Mutating a minibinder against an anti-sigma factor antagonist

The target is an anti-sigma factor antagonist from Actinomycetota, or possibly one domain of it. Its binding site spans helices and adjoining loops, where a hydrophobic patch lies beside two arginines.

Target sequence: MEVAKYMQGAVTVIALDGELDSSTAPRVHEQLGDLVPPRGLVLIDLGRTSYMSSAGLRVLLLVYRQAQANGARLALACAPPDVREVMAATGFLGFFTVTDTLAEGLAALEP

Starting binder, 77 residues: SEAEMQAAANEIQRLIREAMRVADRLGEVPAERIRRELEEIRRRIEETLEKLRGFPAVYQFLRELAEQIMADPFGEL

On the target, L57, L61, L62, F92 and F95 supply nonpolar surface, while R58 and R65 supply positive charge. The binder meets them with helices 1 and 3. Each candidate mutates the current lead, meaning the best binder so far. All structures and binding effects here are computed, not measured.

1. Provided Q13->R is present, the binder's hold on the target is predicted to loosen. On helix 1, Q13 hydrogen-bonds to the backbone of target G91 and rests against F92. A longer, charged side chain may fit this loop poorly, but the modelled pose is too uncertain to tell. The starting design remains the current lead.

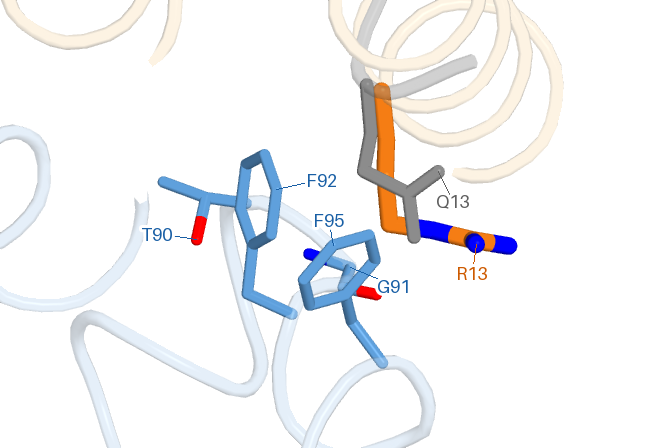
Q13->R, with the old side chain in gray, the new one in orange, and target T90, G91, F92 and F95 in blue. Only one of the repeated predictions is pictured each time, with dashes for its possible hydrogen bonds; the text goes by what most predictions agree on, which may be fewer bonds.

2. The mutant with M20->Q and L65->I has greatly diminished predicted binding. M20 on helix 1 covers target L61, L62 and R65, while L65 on helix 3 meets target S54, L57, R58, L61 and F92. Added polarity or altered branching could disturb this packing, though the candidate cannot be placed reliably. Neither mutation is kept.

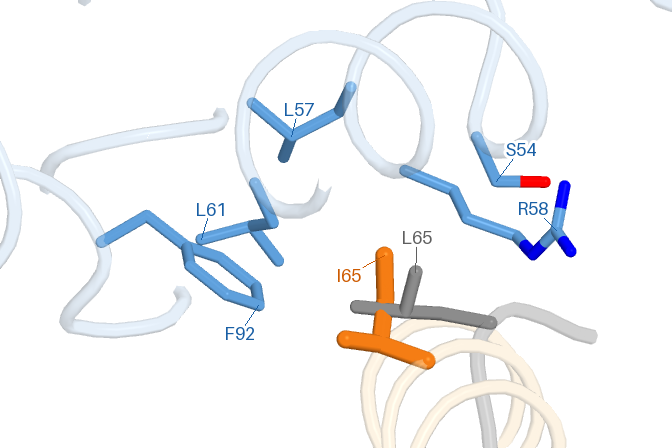
L65->I beside target S54, L57, R58, L61 and F92.

3. Computation places M5->R with R17->W, both on helix 1, far above the current lead. R5 only grazes target A89. Where R17 met only target F95, W17 also reaches Y64 and R65. Binder I16 gains contact with target F92, and binder M20 a backbone hydrogen bond to target R65. The broad ring plausibly helps, but its effect is not isolated. Both mutations carry forward.

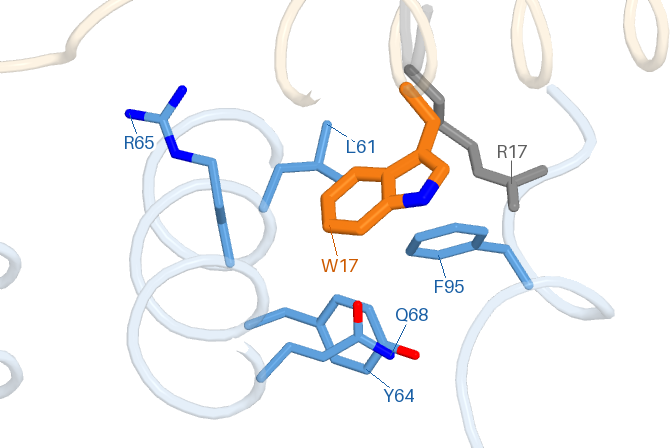
R17->W among target L61, Y64, R65, Q68 and F95.

4. Here's the takeaway for Q68->M with F74->L: predicted binding improves. On helix 3, position 68 trades a hydrogen bond to target S54 for packing across S54, A55 and R58, which may suit a flexible nonpolar chain. Position 74 now lies against target R65 instead of making a backbone hydrogen bond to it. Binder M20 and P73 lose similar bonds, and I16 loses its packing on target F92. Both mutations join the current lead.

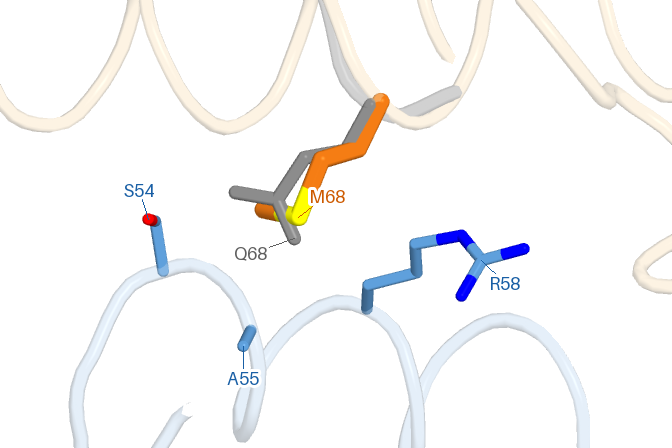
Q68->M beside target S54, A55 and R58.

5. Modelled binding strength for the P73->L variant seems higher than for the current lead. Either residue only brushes the target, but binder I69 now meets target L62, and binder E76 forms a salt bridge with target R65. Binder L65 and L74 lose their packing on target S54 and R65, respectively. Removing proline may let helix 3 settle more favorably. The mutation is kept.

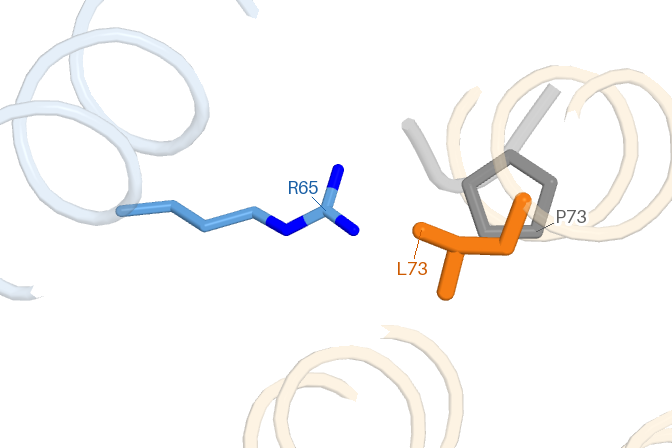
P73->L near target R65.

6. With R21->Y and E76->D present, the binder's hold is expected to loosen sharply. Position 21 on helix 1 has no stable target contact in either form. The shorter D76 on helix 3 loses the salt bridge to target R65, binder W17 also leaves that arginine, and binder M20 and I69 leave target L62. Either mutation could be responsible, and both are dropped.

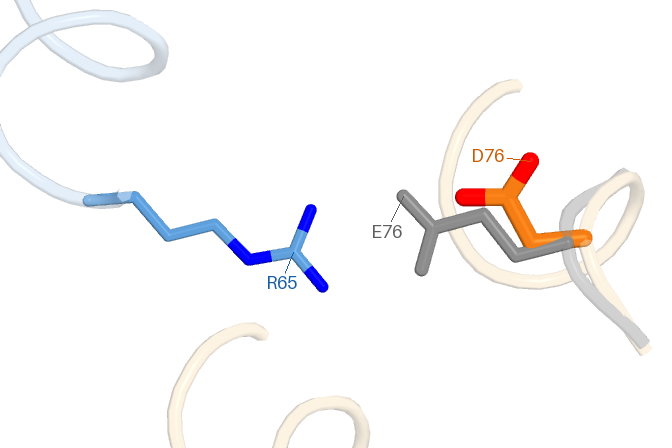
E76->D near target R65.

7. The mutant carrying Q6->I and A23->I, both on helix 1, shows diminished computed binding. Isoleucine's side chain cannot replace the hydrogen bond from Q6 to the backbone of target A88, while position 23 skims target R65 as before. The lost bond may matter, although binder R5 gains one to the backbone of target A89. The current lead stands.

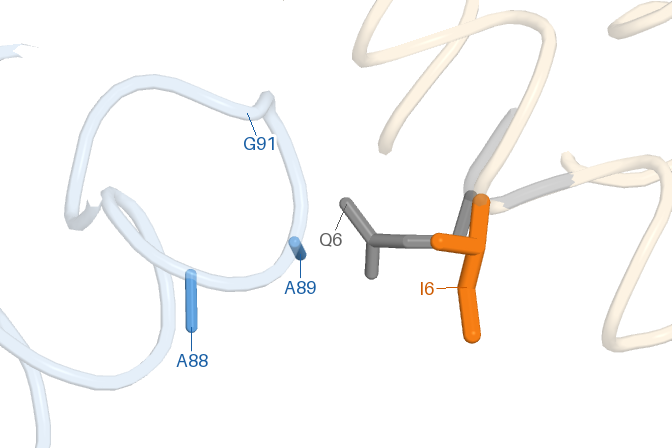
Q6->I beside target A88, A89 and G91.

8. Prediction puts W17->V with M68->L about level with the current lead. V17 keeps target F95 but gives up target Y64, R65 and Q68. L68 keeps target A55 and R58 but loses S54. Fresh packing by binder I16, L65 and I69 may compensate, so tryptophan appears replaceable in this pairing. Neither mutation is adopted.

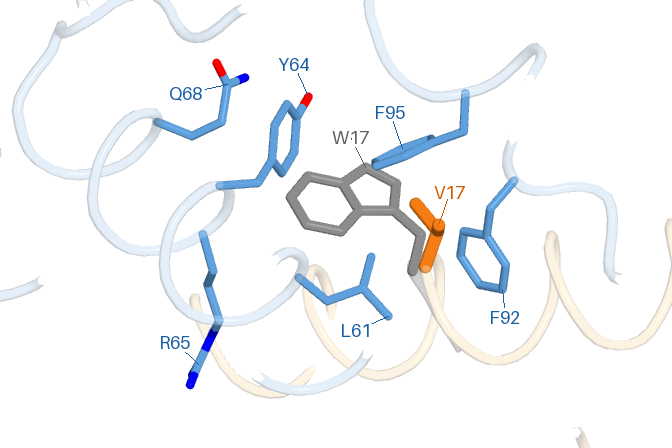
W17->V among target Y64, R65, Q68 and F95.

9. The takeaway for I69->L is that predicted binding holds steady. Both isomers reach from helix 3 to target R58 and L62, suggesting that either shape supplies enough nonpolar surface. The current lead keeps I69.

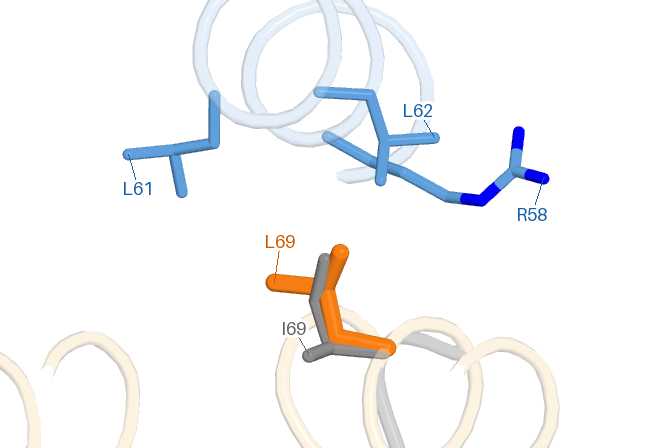
I69->L beside target R58, L61 and L62.

10. Computed binding strength for L65->F with E76->G is far lower than for the current lead. F65 retains target L57, R58 and F92 and adds L61, while G76 loses the salt bridge. Binder W17, M20 and I69 each shed a contact. The ring may crowd the interface, or glycine may destabilize the end of helix 3. Both are discarded.

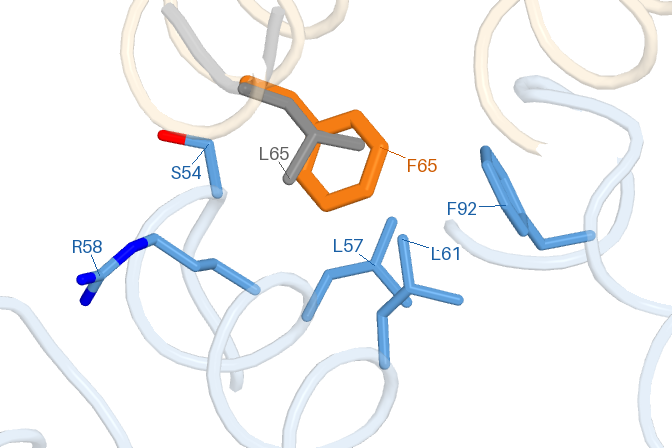
L65->F among target L57, R58, L61 and F92.

11. Provided Q13->I and D72->E are present, the modelled hold loosens greatly. In the current lead, Q13 lies against target G91, F92 and F95, whereas I13 misses F92. On helix 3, E72 preserves the salt bridge to target R58 and reaches target L62, which binder I69 exchanges for L61. These modest shifts do not explain so large a drop. The current lead is unchanged.

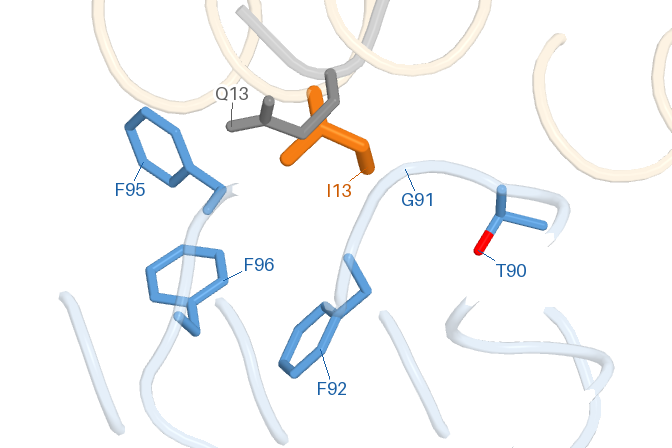
Q13->I beside target G91, F92 and F95.

12. In the mutant with F61->L and D72->Q, predicted binding is diminished. F61 on helix 3 spans target S53, S54, L57, V86 and T90, of which the smaller leucine keeps only S54 and T90. Neutral Q72 makes a hydrogen bond to target R58 in place of the salt bridge. Either loss could contribute, and neither mutation is kept.

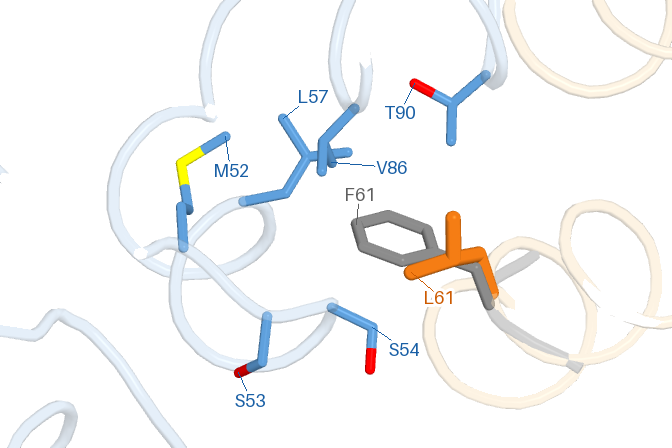
F61->L among target S53, S54, L57, V86 and T90.

13. Modelling places D24->E with L65->M far below the current lead. E24 on helix 1 still pairs with target R65, and M65 still meets target L57, R58 and F92. Only the contact between binder M20 and target L62 disappears, leaving the size of the effect unexplained. Both mutations are set aside.

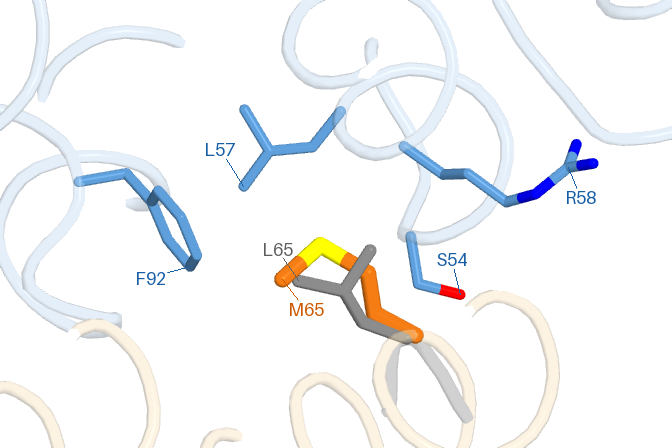
L65->M beside target S54, L57, R58 and F92.

14. For E76->S, the takeaway is that computed binding stays about the same. Serine loses the salt bridge to target R65, and binder I69 slips off target L62. The bridge therefore looks dispensable, and its loss alone is unlikely to explain candidates 6 and 10. The current lead retains E76.

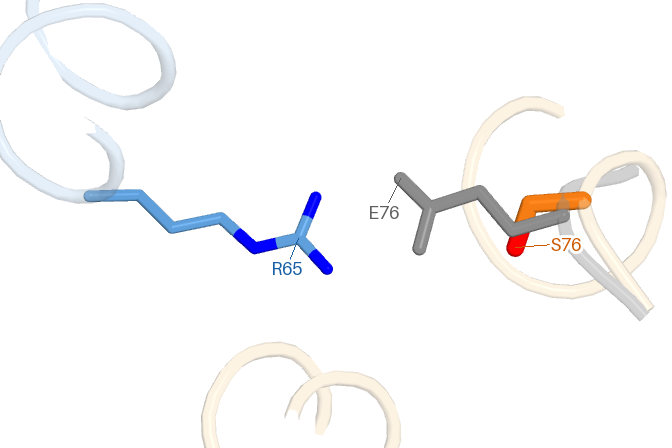
E76->S near target R65.

15. Predicted binding strength for A9->Q with W17->Y is much lower than for the current lead. On helix 1, Q9 keeps target T90 and adds a hydrogen bond to the backbone of A89. Y17 holds target Y64 and F95 but loses R65 and Q68. Binder Q6 loses its hydrogen bond, and M20 leaves target L61 and L62. Extra bulk at position 9 may displace the helix, though the two effects cannot be separated. Neither mutation carries forward.

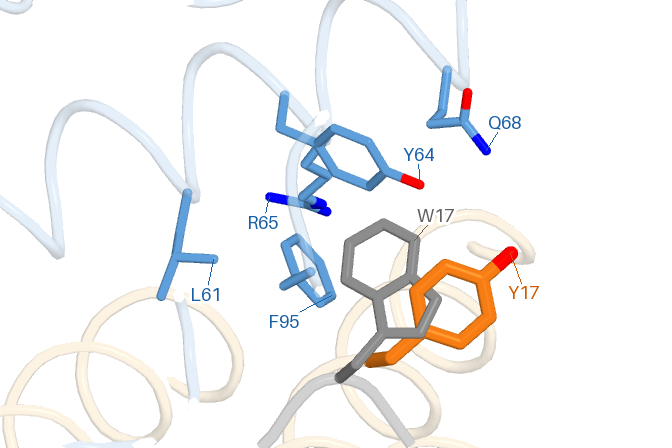
W17->Y among target Y64, R65, Q68 and F95.

16. With I16->W and D72->N in place, the hold is expected to weaken severely. I16 on helix 1 lightly touches target L61 and F92, where tryptophan may lack room. Asparagine removes the charge that pairs with target R58. Both explanations are tentative because no dependable pose emerges. The current lead stays.

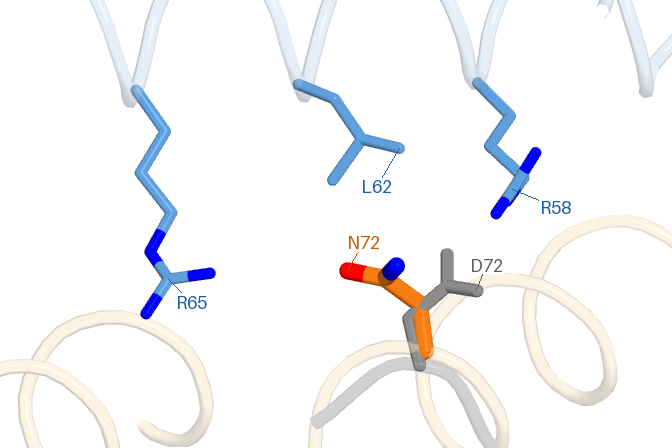
D72->N near target R58, L62 and R65.

17. Mutant L65->Y has reduced predicted binding. Tyrosine keeps target L57 and R58 but trades F92 for L61. Binder Q13 also loses target F92, and binder W17 leaves target R65 and Q68 while gaining F96. This single mutation suggests that a bulky ring with a polar tip suits the hydrophobic patch less well than leucine, which is retained.

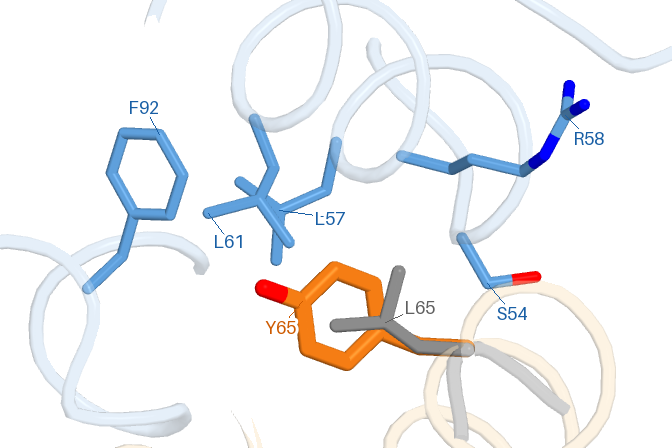
L65->Y among target L57, R58, L61 and F92.

18. Computation ranks R21->Y with M68->Y far below the current lead. Y21 makes no lasting target contact, and Y68 meets target S54, A55 and R58 just as methionine does. Binder W17 loses target R65 and Q68, and binder M20 loses target L62. Candidate 6 shares R21->Y and some of these losses, which casts suspicion on that mutation without isolating it. Both mutations are dropped.

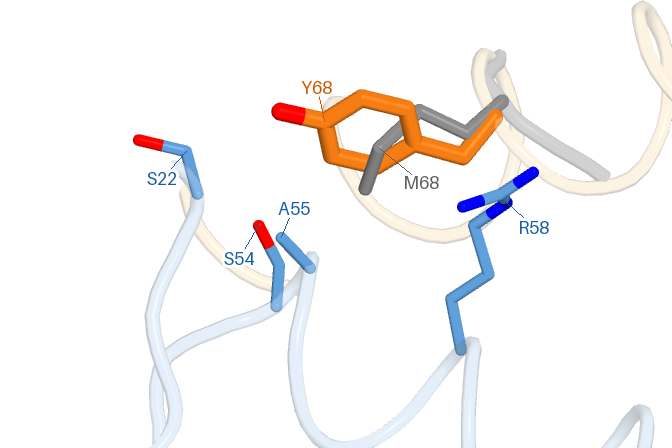
M68->Y beside target S22, S54, A55 and R58.

The best design is candidate 5, which carries M5->R, R17->W, Q68->M, P73->L and F74->L. It is predicted to bind far better than the starting design, and its interface is modelled with confidence.

Final binder: SEAERQAAANEIQRLIWEAMRVADRLGEVPAERIRRELEEIRRRIEETLEKLRGFPAVYQFLRELAEMIMADLLGEL

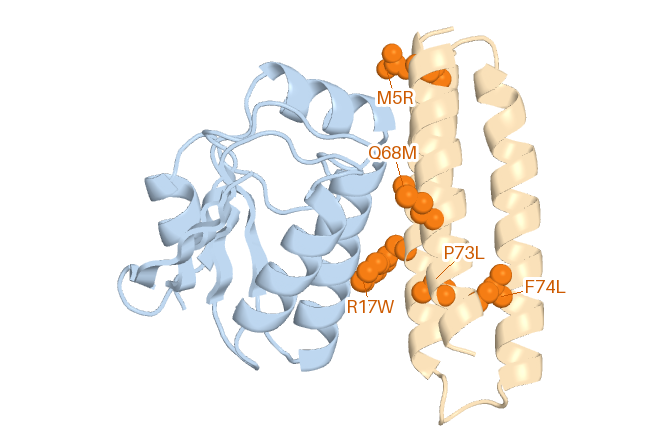
The whole final complex, with the target in pale blue, the binder in pale orange, and side chains that differ from the start as orange spheres.

For this target, the predictions favor a nonpolar binder face with polar partners around it. On helix 1, W17 covers target Y64, R65, Q68 and F95, and M20 covers target L61 and L62. Small A9 and the glutamines Q6 and Q13 line the target stretch from A88 to F95. On helix 3, the favored set is aromatic F61 against target L57, V86 and T90, leucine at 65, aliphatic side chains at 68 and 69, and leucine over proline at 73. Binder D24 and D72 pair with target R65 and R58, respectively, and binder E64 hydrogen-bonds to target S54, while the charge at binder position 76 appears optional.

The predictions disfavor arginine at binder position 13 and tyrosine at 65. With less certainty, because the mutations come in pairs, they also argue against other replacements for L65, added bulk at 9, 16 or 21, a polar residue at 20, a smaller one at 61, and removing the hydrogen bond at 6 or the charge at 72.